Biochemist: Which surface of the target does the binder cover?

Structural biologist: A patch of loops and neighbouring helix and strand, mixing charged and hydrophobic side chains, on a Roadblock/LAMTOR2 domain-containing protein from Pseudomonadota. The minibinder lays its third and fourth helices across it. Structures and binding changes alike are computed, reflecting a model's judgement of each interface rather than measurements.

Biochemist: The target sequence is MNDIDIAALDRSVESVRSFLKEGLITTDIWNRRDGLSLAGINQQPAAVALFNQITDALEEAYRATEFPPLNRFYMLDLETDKTMLIIRHSKEMLQGIMLDTTKTNLGMLLSVVLPRALDDVAKACR

The starting binder is NPYLSDEEVEALTPEEARKALPKLMKIIKKLLKKYKNNPVAIKLLKQLIKIIEEYRNSSRLIQNRAIMNTQRSLKQLEESN

What does swapping the binder's arginine 65 to glutamine do?

Structural biologist: Predicted affinity is lower. Arg65, on helix 4, forms a salt bridge with the target's Asp10 and a hydrogen bond to its Leu38 backbone. Neutral glutamine cannot form that bridge, and the model cannot place this mutant reliably.

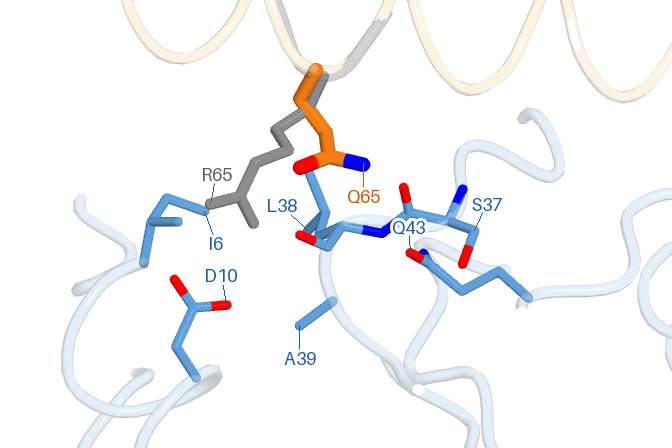
Arginine 65 to glutamine, overlaid on the earlier pose near Asp10 and Leu38, with the old side chain gray, the new orange and target residues blue. Here and below, any dashes link polar atoms that lie close in one sampled model; the description keeps to bonds found in a majority of the models.

Biochemist: And tyrosine 55 to serine?

Structural biologist: The mutant is less likely to bind, by the model. Tyr55, on helix 3, rests against the target's Met1, Asp34 and Leu36 and hydrogen-bonds to Asn31 and Asp34. Serine is probably too short for either job, and the pose becomes uncertain.

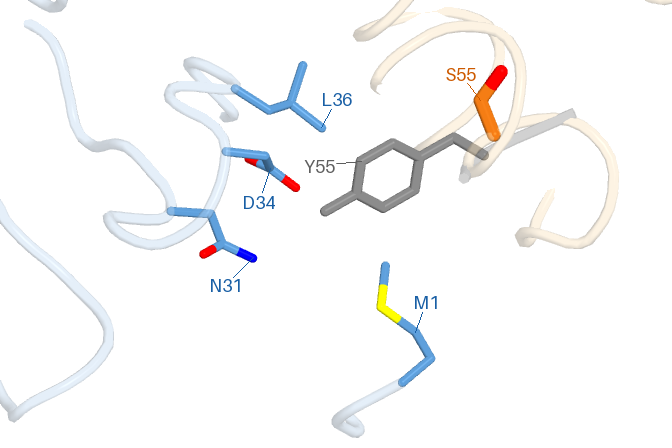
Tyrosine 55 to serine, overlaid on the earlier pose near Met1, Asn31, Asp34 and Leu36.

Biochemist: What about leucine 61 to alanine with arginine 65 to glutamine?

Structural biologist: It is predicted to bind more weakly, with no dependable pose. Leu61 leans on the target's Ile6, but the glutamine swap is unfavorable alone, so alanine's share is unclear.

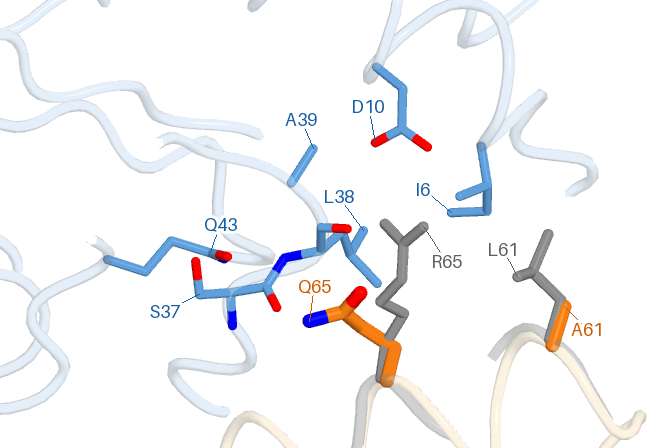
Leucine 61 to alanine and arginine 65 to glutamine, overlaid on the earlier pose near Ile6, Asp10 and Leu38.

Biochemist: Arginine 65 to tryptophan, plus glutamine 76 to tyrosine?

Structural biologist: That pair is predicted to be harmful, and its placement is uncertain. Tryptophan gives up the charge facing Asp10, while tyrosine replaces a glutamine that hydrogen-bonds to the target's Gln44 and Ala46 backbone. Either could be responsible.

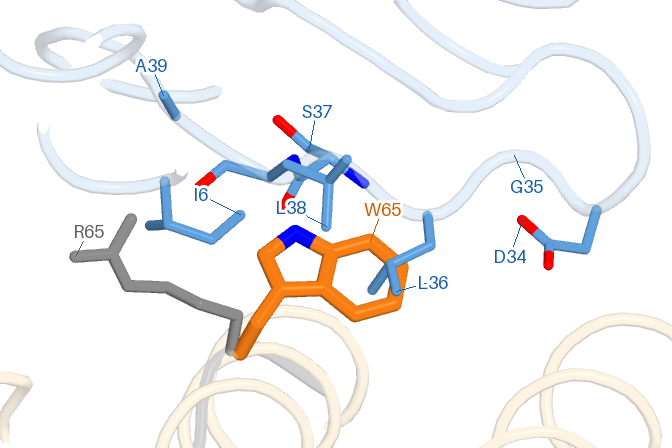
Arginine 65 to tryptophan, overlaid on the earlier pose near Ile6, Leu36 and Leu38.

Biochemist: Serine 59 to asparagine?

Structural biologist: Predicted affinity is about the same. Neither side chain at this binder loop position keeps in contact with the target.

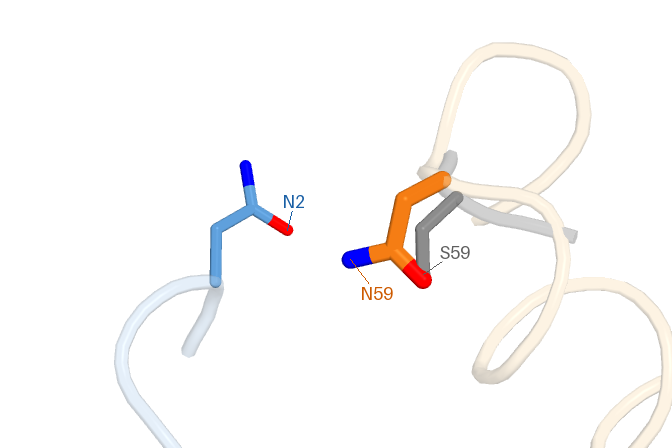
Serine 59 to asparagine, with the target's Asn2.

Biochemist: How about lysine 50 to glutamate?

Structural biologist: The swap is predicted to be harmless, with no gain. Lys50, on helix 3, only grazes the target's Arg33, and glutamate makes no lasting contact. The starting sequence remains the working design.

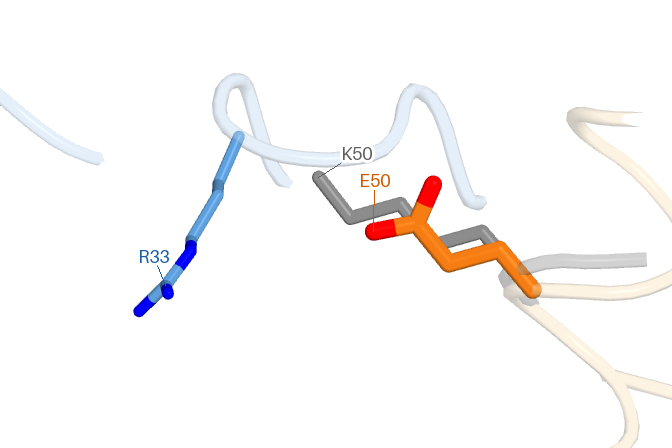
Lysine 50 to glutamate, with the target's Arg33.

Biochemist: Glutamate 54 to arginine together with asparagine 69 to histidine?

Structural biologist: This mutant is predicted to bind far more tightly, and becomes the working design. On helix 3, Glu54 pairs with the target's Arg33 but sits near the like-charged Asp34. Arginine reverses that, bridging to Asp34 while lying near Arg33. On helix 4, histidine keeps asparagine's contact with Leu36 and hydrogen bond to the Ser37 backbone, and its ring also reaches Pro45. Both plausibly help, but neither is tested alone.

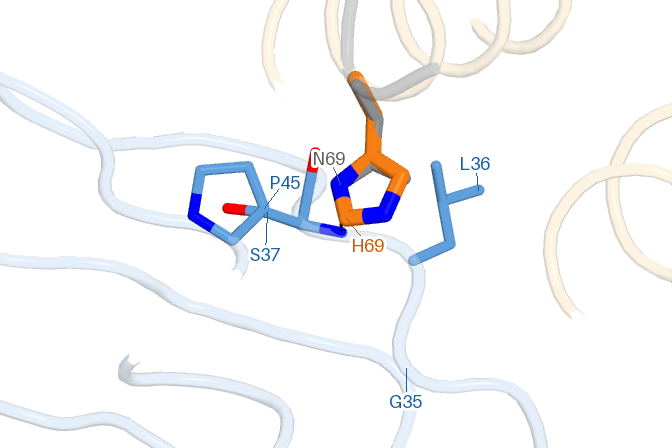
Asparagine 69 to histidine, with Gly35, Leu36, Ser37 and Pro45.

Biochemist: On that background, glutamine 76 to glutamate?

Structural biologist: The model finds it about as likely to bind, so Gln76 stays. Glutamate loses the hydrogen bond to the target's Gln44, but keeps the one to the Ala46 backbone and nestles against Pro45 and Ala46.

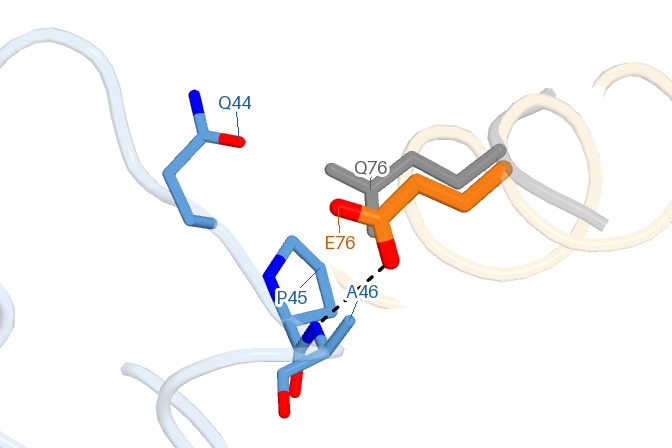
Glutamine 76 to glutamate, with Gln44, Pro45 and Ala46.

Biochemist: Aspartate 6 to asparagine and arginine 65 to aspartate?

Structural biologist: Predicted affinity is much lower, and the model settles on no clear pose. The binder's Asp6, on helix 1, has no persistent target contact. Suspicion falls on position 65, where a negative charge would face the target's Asp10, though the swaps are not separated.

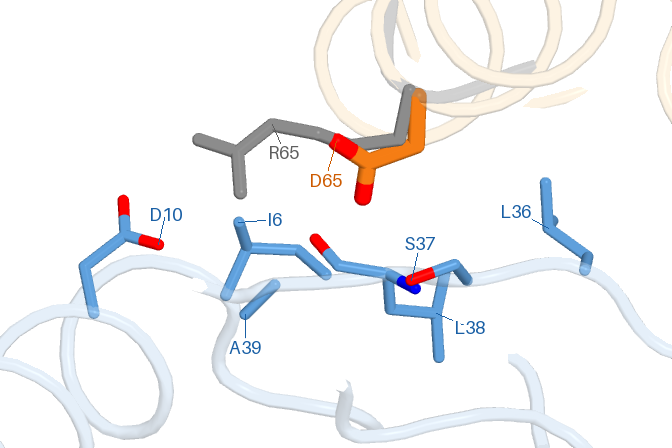
Arginine 65 to aspartate, overlaid on the earlier pose near Asp10 and Leu38.

Biochemist: Aspartate 6 to glutamate with serine 73 to glutamine?

Structural biologist: It is far less likely to bind, by the model, and cannot be positioned with confidence. Ser73, on helix 4, just brushes the target's Pro45, so glutamine may be too large there. An effect from position 6 cannot be excluded.

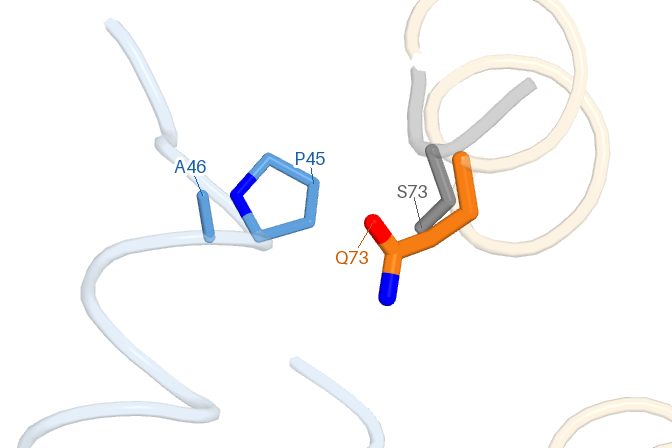
Serine 73 to glutamine, with Pro45 and Ala46.

Biochemist: Asparagine 64 to isoleucine and threonine 70 to valine?

Structural biologist: Together they are predicted to be harmful. Neither helix 4 position holds a target contact before or after, and His69 even gains a hydrogen bond to the target's Gly35 backbone. The contacts do not explain the loss.

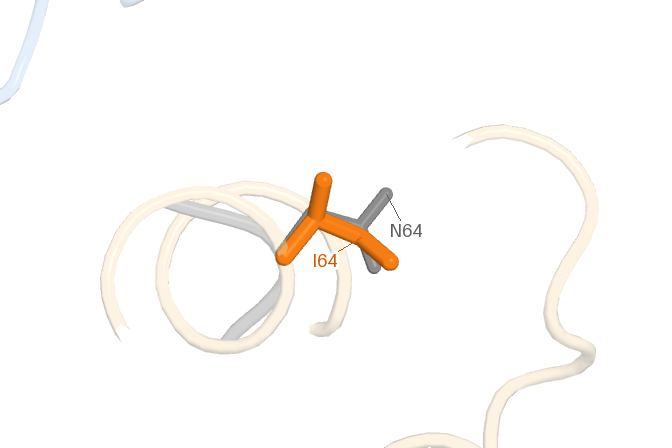
Asparagine 64 to isoleucine, with no target residue near enough to draw.

Biochemist: Tyrosine 55 to phenylalanine?

Structural biologist: The mutant is predicted to bind more weakly. The ring still lies against the target's Asp34 and Leu36, and touches Met1, but the hydrogen bonds to Asn31 and Asp34 vanish. Taken with serine, this suggests the site needs a hydroxyl held out on a ring.

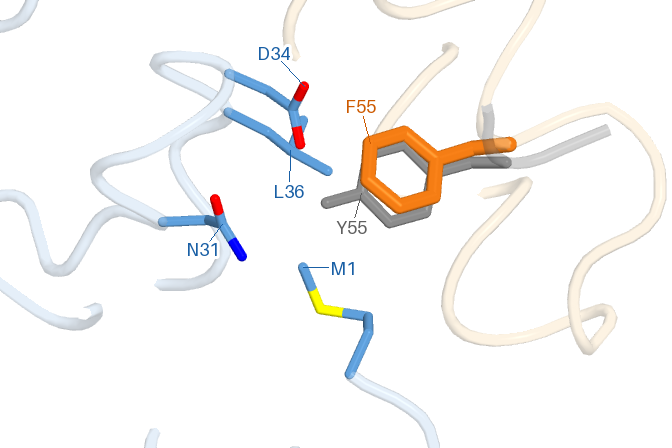
Tyrosine 55 to phenylalanine, with Met1, Asn31, Asp34 and Leu36.

Biochemist: Leucine 44 to valine?

Structural biologist: That is predicted to be helpful, and valine joins the working design. Neither residue engages the target, but Arg54 now also presses against the target's Asp34. A subtle adjustment of helix 3, which carries both positions, is possible but conjectural.

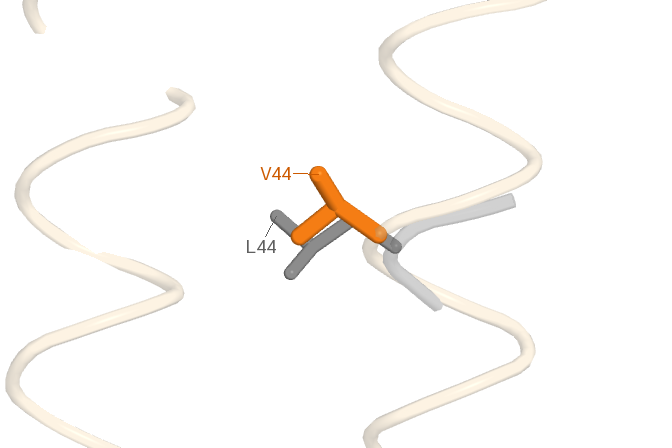
Leucine 44 to valine, with no target residue near enough to draw.

Biochemist: And lysine 50 to glutamate in this setting?

Structural biologist: Predicted affinity is essentially unchanged, and lysine stays. It has no regular target contact here, while glutamate merely skims Asp34, so charge at this position seems unimportant.

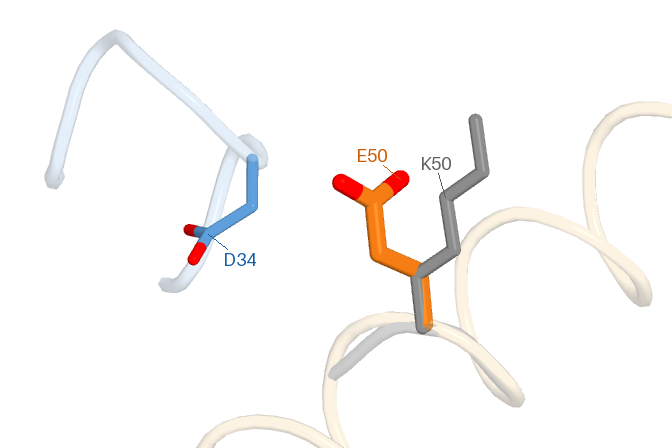
Lysine 50 to glutamate, with the target's Asp34.

Biochemist: Glutamine 76 to isoleucine?

Structural biologist: Binding is less likely, by the model. Isoleucine still touches the target's Pro45 but loses the hydrogen bonds to Gln44 and the Ala46 backbone. Since glutamate is tolerated, the backbone bond may matter more.

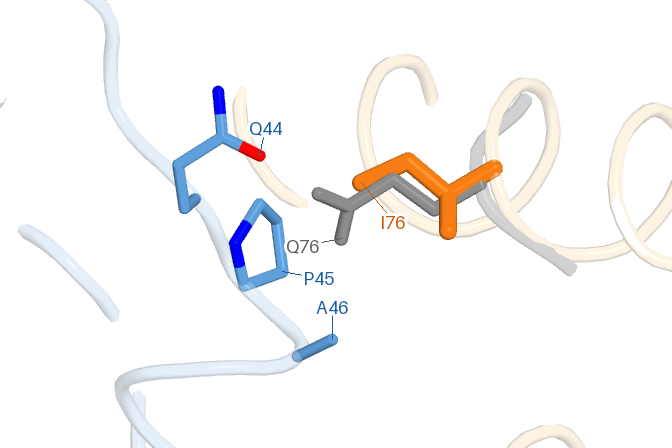
Glutamine 76 to isoleucine, with Gln44, Pro45 and Ala46.

Biochemist: Lysine 50 to glutamate combined with isoleucine 51 to valine?

Structural biologist: Predicted affinity is lower. Ile51 covers the target's Asp34 and Leu36, whereas the shorter valine reaches only Asp34. Glu50 lightly touches Arg33 and Asp34, and the binder's Gln47 gains packing against Asp34. As the glutamate alone makes little difference, losing the Leu36 contact is the likelier cause.

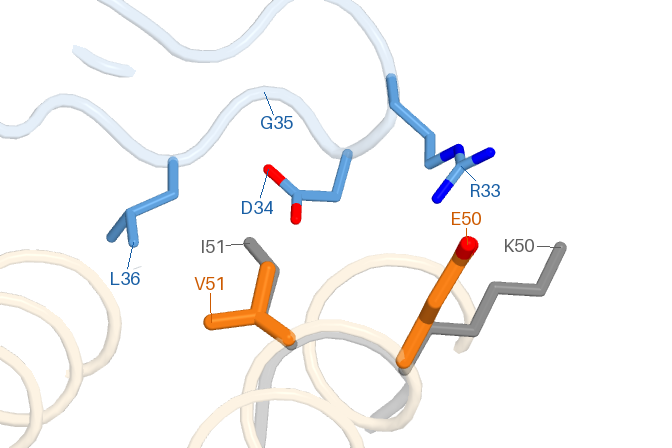
Lysine 50 to glutamate and isoleucine 51 to valine, with Arg33, Asp34 and Leu36.

Biochemist: Which design comes out best?

Structural biologist: The one combining leucine 44 to valine, glutamate 54 to arginine and asparagine 69 to histidine. It is predicted to bind far more tightly than the start, with a confidently modelled interface.

Its sequence is NPYLSDEEVEALTPEEARKALPKLMKIIKKLLKKYKNNPVAIKVLKQLIKIIERYRNSSRLIQNRAIMHTQRSLKQLEESN

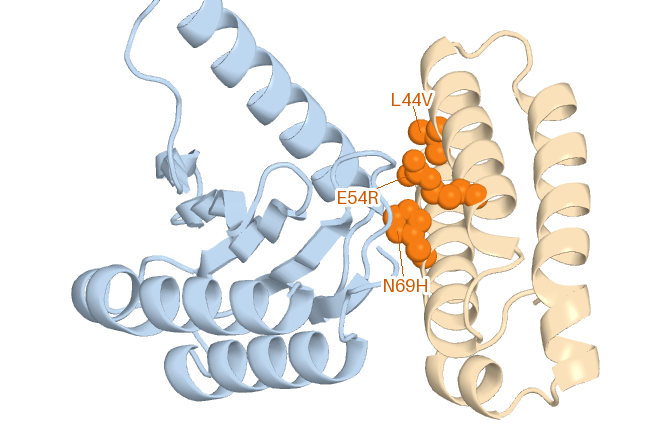
The final complex, with the target pale blue, the binder pale orange and the changed side chains as orange spheres.

Biochemist: So what does this target want from a binder?

Structural biologist: The predictions favor a close grip on its loop around Asp34 and Leu36. Binder helix 3 supplies isoleucine at 51 for packing, tyrosine at 55 for packing and hydrogen bonds, and arginine at 54 for a salt bridge. That arginine is favored jointly with histidine at 69, which spans Leu36 and Pro45. On helix 4, the predictions favor arginine at 65 facing Asp10, a hydrogen-bonding side chain at 76 and probably a small one at 73. Gln47 and Arg72 also hydrogen-bond to the target but are never varied, and Val44 seems to help indirectly.

The predictions argue against removing the positive charge at 65, dropping the ring or hydroxyl at 55, shortening 51, or putting isoleucine at 76. Even positions without target contacts need care, as the hydrophobic pair at 64 and 70 suggests.